The starting design was a nanobody of 119 residues, modelled against the archaeal sulfur reduction protein DsrE. Every statement about binding here, like every structure, came from computation rather than experiment.

Target sequence: MVKEQKALACMLFSGPYGSQDADIMARIAERALDMGYGVKIFLYGDGVHAQMSGQRPKAFFNVGDALERIAKKGGNIKSCVRCSEARGYLDGGYDDDNERYISSKSLDAVRIYSLYGFIDMIKDAHTILTFGST

Starting design: QVQLVESGGGLVQAGGSLRLSCGASGTTSGINFMGWYRQASGKQRELVASILSNGYTVYADSVKGRFTISRDNAKNTVYLQMNSLKPEDTAVYYCKAVLISPTYYDFYWGQGTQVTVSS

Backbone model:
């Protein structure tokens, strides 16, 4: 077995478009994927707003489009279920067959998930970066 | 645990074509992501193309329109059809697979296959 050398874990605590945190996180994560690293992203607190569907900024780096590209490049993006519920994202129920929460307000790239999923995401990470702390 | 084996590399004249294959073994479940990376001598590894189990694809700008990625989910195999090859496509090509579940995120690399495009 050839051991892969590095996975980057990113935690986002602040929402997009009010600070550069989500922008910078997404750019670093996508670059890491392009270079062949693994990438895990966890959206927490106000950071769950990065999962919002329909993001169409005119003058900002489009964080939603970046998360979609990250997922298509093999990135693993999860969003805190309690944080998402509190902010109105859980509107599609729970899909027992796929063990996932459904949301019409969240990007397909992002999986709304429990804190236990976050613990598993970071246990094998070589590097953990945090963005925002509000 | 998953093992990936690449094949289909070789020497080809500029303008020619090659088809790379990558077969995955060591798992009975589907693989969420499969992709091709390449590393030219002295350069960093770069993403060439990727494909999700649902068929979504991504291509590097440098290969769009010339390369086509596809997969056979039943065989856990990914293919890269490389047309209109150029000398700058010369590199070792690596297959990558990613398994994502509610509780884990694992990824694996193949050993690489050399592609050499002569002018």
């Amino acid at each position: 077995m050839v051991k892969e050398q590095k996975a980057l874990a990113c935690m986002l605590f602040s929402g997009p478009y009010g600070s550069q945190d989500a922008d910078i996180m997404a750019r670093i994560a996508e670059r890491a994927l392009d270079m062949g690293y693994g990438v895990k992203i966890f959206l927490y607190g106000d950071g769950v707003h990065a999962q919002m569907s329909g993001q169409r900024p005119k003058a900002f780096f489009n964080v939603g489009d970046a998360l979609e590209r990250i997922a298509k490049k093999g990135g693993n993006i999860k969003s805190c279920v309690r944080c998402s519920e509190a902010r109105g994202y859980l509107d599609g129920g729970y899909d027992d067959d796929n063990e996932r929460y459904i949301s019409s307000k969240s990007l397909d790239a992002v999986r709304i998930y429990s804190l236990y999923g976050f613990i598993d995401m970071i246990k094998d990470a070589h590097t953990i970066l945090t963005f925002g702390s509000t | 645990q998953v093992q990936l084996v690449e094949s289909g590399g070789g020497l080809v004249q500029a303008g020619g074509s090659l088809r790379l294959s990558c077969g995955a073994s060591g798992t009975t479940s589907g693989i969420n992501f499969m992709g091709w990376y390449r590393q030219a001598s002295g350069k960093q590894r770069e993403l060439v193309a990727s494909i999700l189990s649902n068929g979504y694809t991504v291509y590097a700008d440098s290969v769009k329109g010339r390369f086509t990625i596809s997969r056979d989910n039943a065989k856990n195999t990914v293919y890269l059809q490389m047309n209109s090859l150029k000398p700058e496509d010369t590199a070792v090509y690596y297959c990558k697979a990613v398994l994502i579940s509610p509780t884990y995120y694992d990824f694996y690399w193949g050993q690489g296959t050399q592609v050499t495009v002569s002018s």

Numbering runs sequentially along each chain, without an antibody scheme. The binder's F33, in CDR1, and S50, L52, Y56 and V58, in CDR2, gathered around target K72 to G74, where a helix ends in a loop. CDR3 lay across the neighbouring strands, with Y105 against target G38 to K40 and N76. Framework residues Y37 and L47 hydrogen-bonded to the backbone of target L33 and D34, respectively. Each design introduced several replacements into the running best, initially this starting binder.

## Design 1: positions 33, 58, 105 and 108

The first design combined F33->L, V58->I, Y105->K and Y108->H. F33 and V58 had rested against target K72 and K73, Y108 had grazed target M1, and Y105 had hydrogen-bonded to the backbone of target V39 and G74. Predicted binding after these replacements was far worse than that of the running best. No reliable pose emerged. Lysine at 105 may have been costly, exchanging a broad ring for a positive charge near target K40.

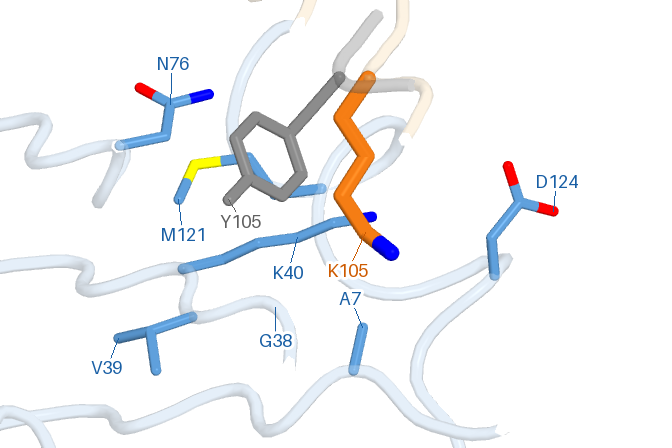
Y105->K is overlaid on the earlier pose near target G38, V39, K40 and N76, with the old side chain gray, the new one orange and target residues blue. In every panel, a dashed line is a polar contact in that particular model; the description keeps to bonds found in a majority of the models.

## Design 2: positions 96, 102 and 105

K96->V, P102->N and Y105->D all fell in CDR3. K96 had hydrogen-bonded to the backbone of target Y37, P102 had met target K78, E99 and Y113, and Y105 had covered target G38 to K40. Modelled binding dropped sharply, and the binder could not be placed with confidence. Valine cannot donate a side-chain hydrogen bond, and aspartate, although opposite in charge to target K40, was probably too short to substitute for tyrosine.

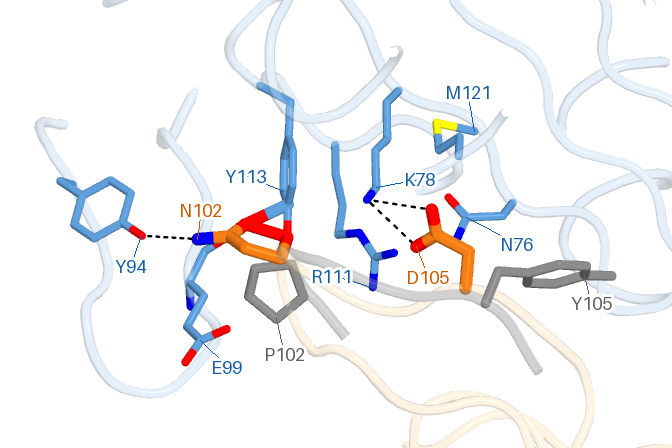
Y105->D and P102->N are shown with target N76, K78, E99 and Y113.

## Design 3: positions 33, 58 and 107

F33->H, V58->D and F107->H altered both the contact with target K72 and K73 and the CDR3 ring lying against target A7 and G38. Together they greatly weakened predicted binding, leaving the pose uncertain. All three made hydrophobic positions more polar, which may have raised the cost of shedding water.

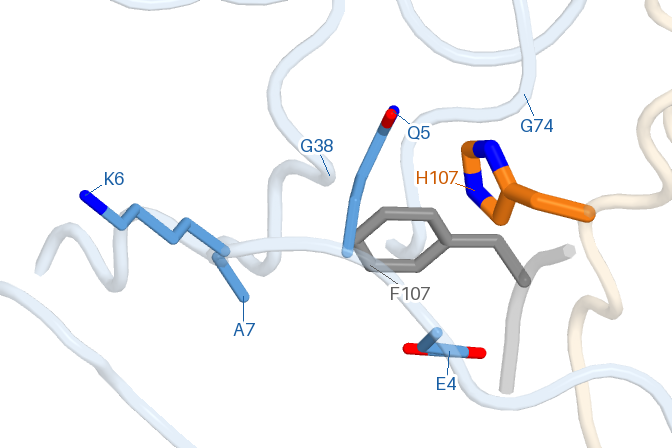
F107->H is shown with target E4 to A7 and G38.

## Design 4: positions 101, 107 and 108

The next replacements were S101->T, F107->D and Y108->N. S101 had only brushed target K78 and R111, and Y108 target M1, whereas F107 had sat against target A7 and G38. Computed binding was much poorer than that of the running best, with no dependable pose. Aspartate at 107 was the likeliest cause, since alanine and glycine offer nothing to offset its charge.

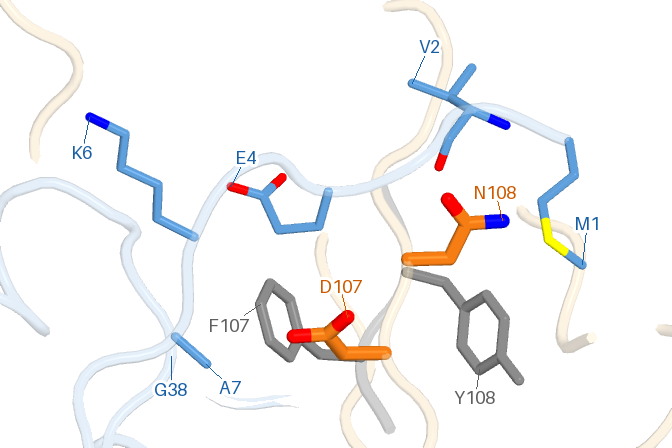
F107->D and Y108->N are overlaid on the earlier pose near target M1, E4, A7 and G38.

## Design 5: positions 52, 100 and 101

This design carried L52->I, I100->E and S101->Y. L52 had contacted target K72, I100 had leaned on target N76, and S101 had been peripheral. Predicted binding dropped. I52 still met target K72 and Y105 gained contact with target G74, but E100 only skimmed target G75 and N76, and Y101 found no stable partner. Losing isoleucine's nonpolar contact at 100 plausibly accounted for the decline.

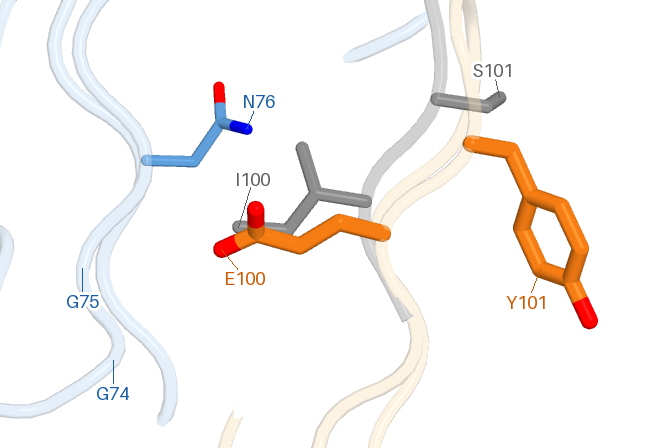
I100->E and S101->Y are shown with target G74, G75 and N76.

## Design 6: positions 33, 50, 96 and 105

F33->D, S50->D, K96->L and Y105->E were introduced together. F33 had covered target K72 to G74, while the other three had hydrogen-bonded to target backbone, S50 at K72, K96 at Y37 and Y105 at V39 and G74. The expected effect was a severe weakening of binding, and no pose was trustworthy. Acids might seem suited to a lysine-rich surface, but carboxylates cannot donate hydrogen bonds to backbone carbonyls, a possible explanation here.

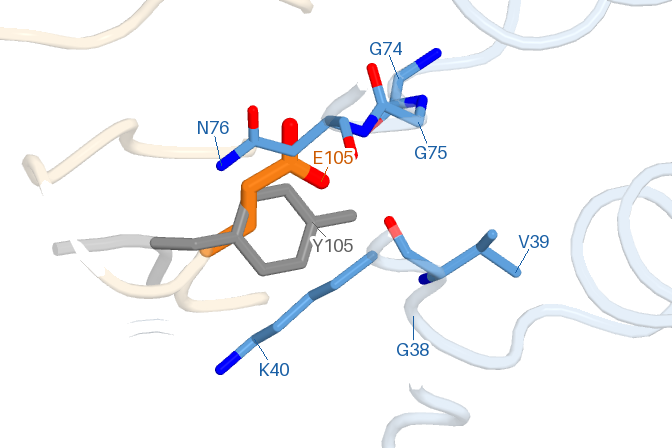
Y105->E is overlaid on the earlier pose near target G38 to K40 and G74 to N76.

## Design 7: positions 56, 101, 102 and 107

Y56->Q in CDR2 accompanied S101->E, P102->K and F107->L. Y56 had touched target K72, S101 and P102 had lain by target K78, and F107 had met target A7 and G38. Predicted binding fell far below that of the running best, and the placement was unresolved. Lysine at 102 may have been repelled by target K78, and leucine, though hydrophobic, lacked the flat face of F107.

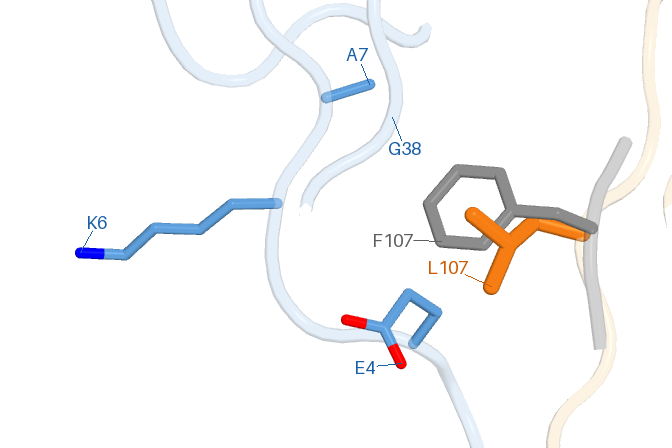
F107->L is overlaid on the earlier pose near target E4, K6, A7 and G38.

## Design 8: positions 33, 98, 102 and 105

Here the replacements were F33->L, V98->I, P102->R and Y105->T. F33 had contacted target G74, which V98 had just reached, while P102 and Y105 had lain on the target's strands. Modelled binding dropped steeply, without a credible pose. Threonine probably could not span the surface that tyrosine had covered, and arginine brought bulk and positive charge towards target K78 and R111.

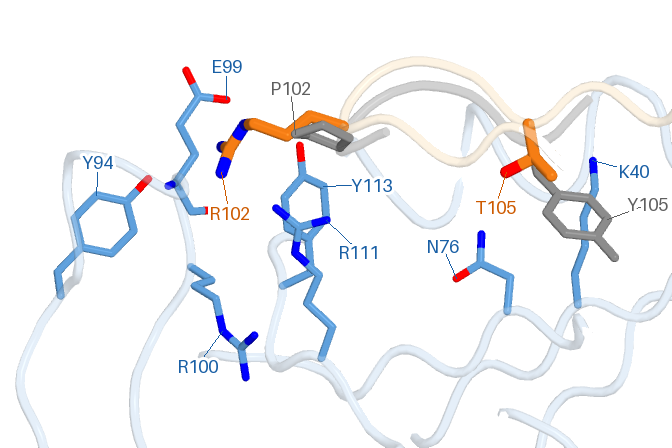
Y105->T and P102->R are overlaid on the earlier pose near target K40, N76, E99, R111 and Y113.

## Design 9: positions 50, 56 and 98

S50->V, Y56->S and V98->P changed two residues contacting target K72 and one at the edge of target G74. These replacements were predicted to weaken binding greatly, and no convincing complex formed in the model. Valine lacked the hydroxyl with which S50 had engaged the target backbone, and proline may have distorted the base of CDR3.

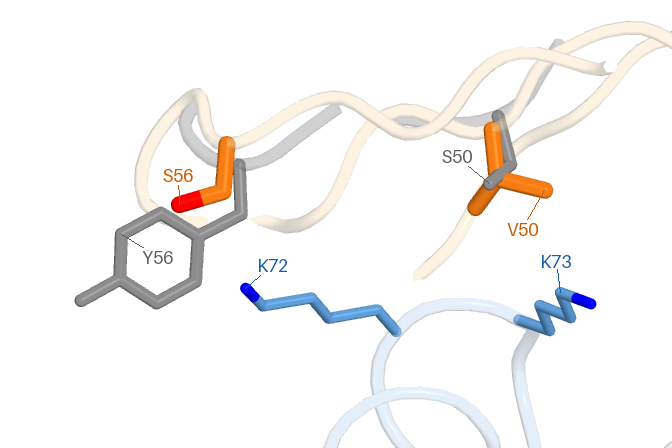
Y56->S and S50->V are overlaid on the earlier pose beside target K72 and K73.

## Design 10: positions 33, 50, 52 and 101

This design joined F33->W, S50->F, L52->E and S101->Q. The first three positions had surrounded target K72, and S101 had made little contact. Computed binding was far worse than that of the running best, and the pose was indeterminate. Two enlarged side chains may have crowded the end of the target helix, with phenylalanine also removing the S50 hydrogen bond.

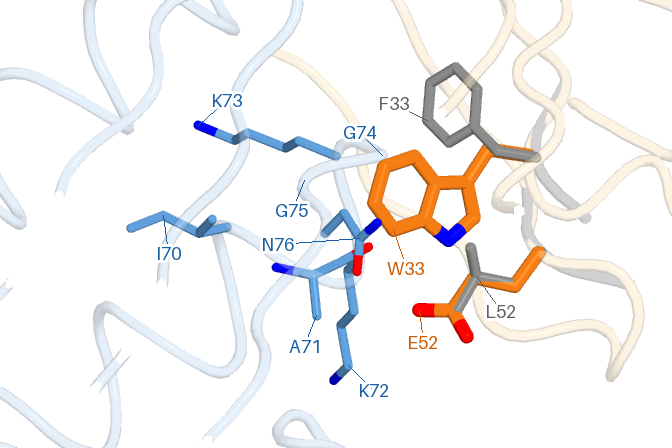
F33->W and L52->E are overlaid on the earlier pose near target I70 to N76.

## Design 11: positions 33, 58, 101 and 106

F33->Q, V58->Y, S101->T and D106->N came next. F33 and V58 had rested against target K72 and K73, S101 had been marginal, and D106 had sat near the like-charged target D124. Predicted binding rose, and this design became the running best.

Q33 hydrogen-bonded to the backbone of target K72 and K73 while retaining contact with G74. Carbonyls at a helix end often lack partners, so an amide donor probably suited this spot. Y58 lay against both target lysines, and N106 removed a possible repulsion while brushing target Q5. T101 had no lasting contact. Elsewhere, V98 settled against target G74 and K96 lost its bond to target Y37. No single replacement could be credited.

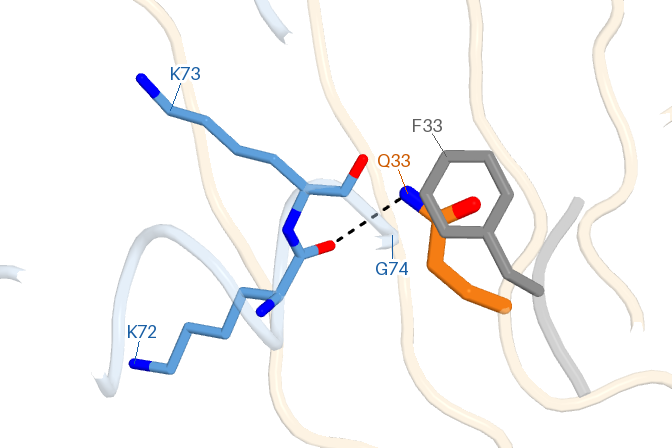
F33->Q is shown with target K72, K73 and G74.

## Design 12: positions 52, 96 and 107

L52->Y, K96->I and F107->T were made in design 11. There L52 had touched target K72, K96 had bonded to the backbone of target G36, and F107 had met target Q5 and G38. The replacements substantially weakened modelled binding and left no reliable pose. Removal of the ring at 107 was again a plausible cause, alongside the lost donor at 96.

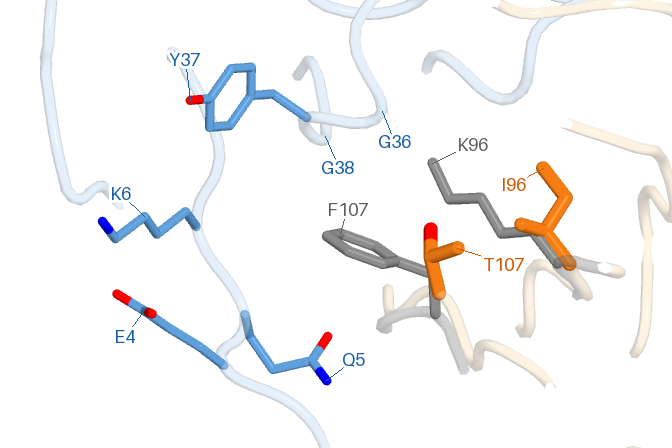
F107->T and K96->I are overlaid on the earlier pose near target E4 to K6 and G36 to G38.

## Design 13: positions 52, 56, 58 and 101

L52->F, Y56->F and Y58->R changed the CDR2 residues against target K72, while T101->E changed one without a stable contact. Predicted binding was much worse than that of the running best, and the binder's position was uncertain. Arginine placed a positive charge where tyrosine had met target K72 and K73, making repulsion a reasonable suspicion.

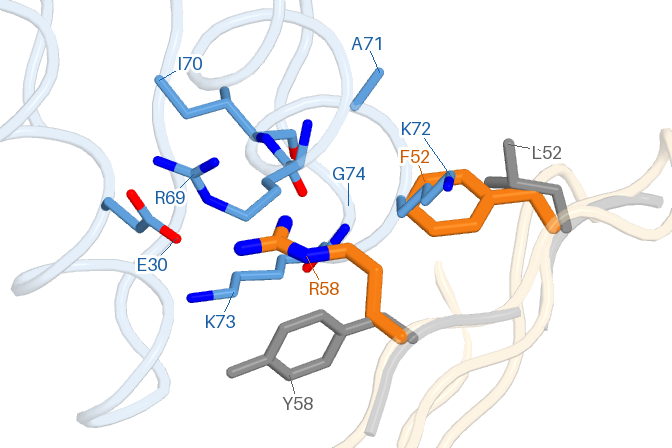
L52->F and Y58->R are overlaid on the earlier pose near target E30 and R69 to G74.

## Design 14: positions 102, 103 and 106

The replacements were P102->S, T103->D and N106->D. P102 had bonded through its backbone to target K78 and touched target E99 and Y113, while T103 and N106 had grazed target D120 and Q5, respectively. Computed binding stayed about level, and design 11 remained the running best.

S102 kept proline's contacts and added a hydrogen bond to target E99, and D103 remained peripheral. D106 formed a salt bridge with target K3, and F107 and Y108 also gained contacts near the target's N terminus, but Y58 lost touch with target K72. These changes may have cancelled, or the exposed new contacts may have been worth little.

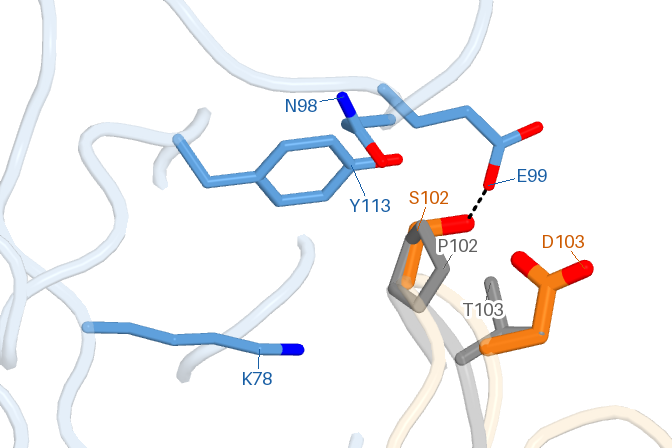
P102->S and T103->D are shown with target K78, N98, E99 and Y113.

## Design 15: positions 56, 104 and 107

Y56->S, Y104->S and F107->W were combined. Y56 had contacted target K72, Y104 had lacked a consistent partner, and F107 had lain against target Q5 and G38, with a backbone bond to Q5. Together they strengthened predicted binding, and the design became the running best.

W107 spread across target Q5, K6, A7 and G38, whereas S56 and S104 only skimmed target K72 and N76, respectively. The larger ring probably covered these small residues more fully, although its effect was not isolated. The result also suggested that Y56->S alone had not caused the decline in design 9.

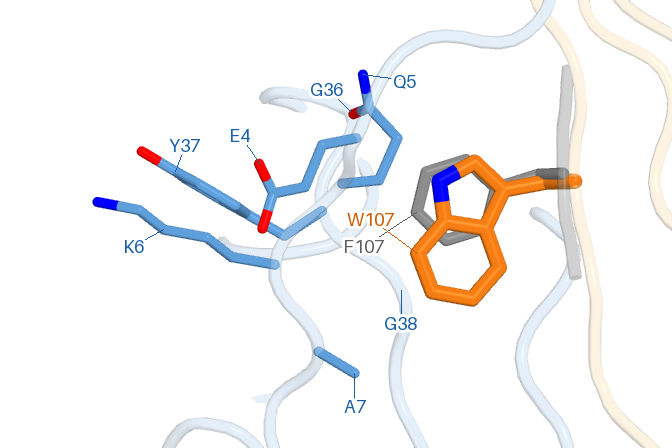
F107->W is shown with target E4 to A7 and G36 to G38.

## Design 16: positions 58, 96 and 107

Y58->P, K96->R and W107->F were made in design 15. Y58 had met target K72 and K73, K96 had brushed target G36 and Y37, and W107 had covered target Q5 to A7 and G38. Predicted binding was far worse than that of the running best.

P58 lost target K73, and F107 lost target K6 and A7. R96 hydrogen-bonded to the backbone of target K73, and Q33 exchanged packing against target G74 for a bond to its backbone. These bonds apparently did not compensate for the lost surface. Since phenylalanine had served earlier at 107, proline's disturbance of the CDR2 strand may also have mattered.

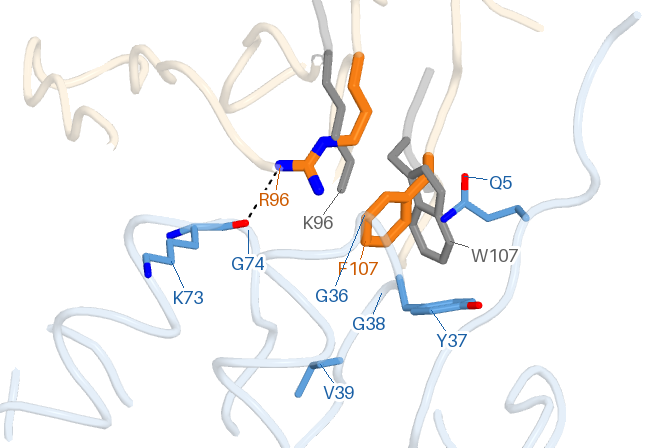
W107->F and K96->R are shown with target Q5, G36 to V39, K73 and G74.

## The resulting design and the target's preferences

Design 15 was the best overall, with a confidently modelled interface and far better predicted binding than the start. It carried F33->Q, Y56->S, V58->Y, S101->T, Y104->S, D106->N and F107->W.

Final design: QVQLVESGGGLVQAGGSLRLSCGASGTTSGINQMGWYRQASGKQRELVASILSNGSTYYADSVKGRFTISRDNAKNTVYLQMNSLKPEDTAVYYCKAVLITPTSYNWYWGQGTQVTVSS

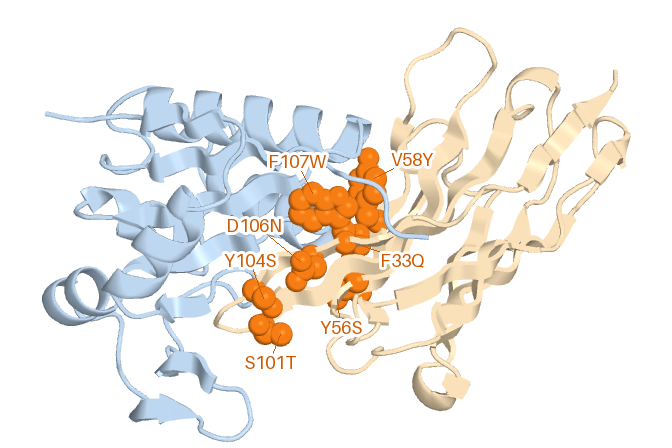
The whole final complex is shown with the target pale blue, the binder pale orange and the side chains that differ from the start as orange spheres.

Because replacements always came in groups, each positional preference remained an inference. Around target K72 to G74, the predictions favored hydrogen-bond donors to the backbone, Q33 and the small S50, supported by L52 and Y58 against the lysines. Across the target's strands they favored broad aromatic side chains, Y105 and W107, with nonpolar V98 and I100 beside target G74 and N76 and a compact proline or serine at 102. Framework Y37 and L47, never varied, kept their bonds to the target backbone, while binder positions 56 and 104 tolerated serine.

The predictions disfavored every design that removed the ring at 105 or 107, replaced S50, L52 or K96, or put a charge at 33, 58, 100 or 102. Despite its many lysines, this surface appeared to reward backbone hydrogen bonds and close aromatic packing more than added opposite charge.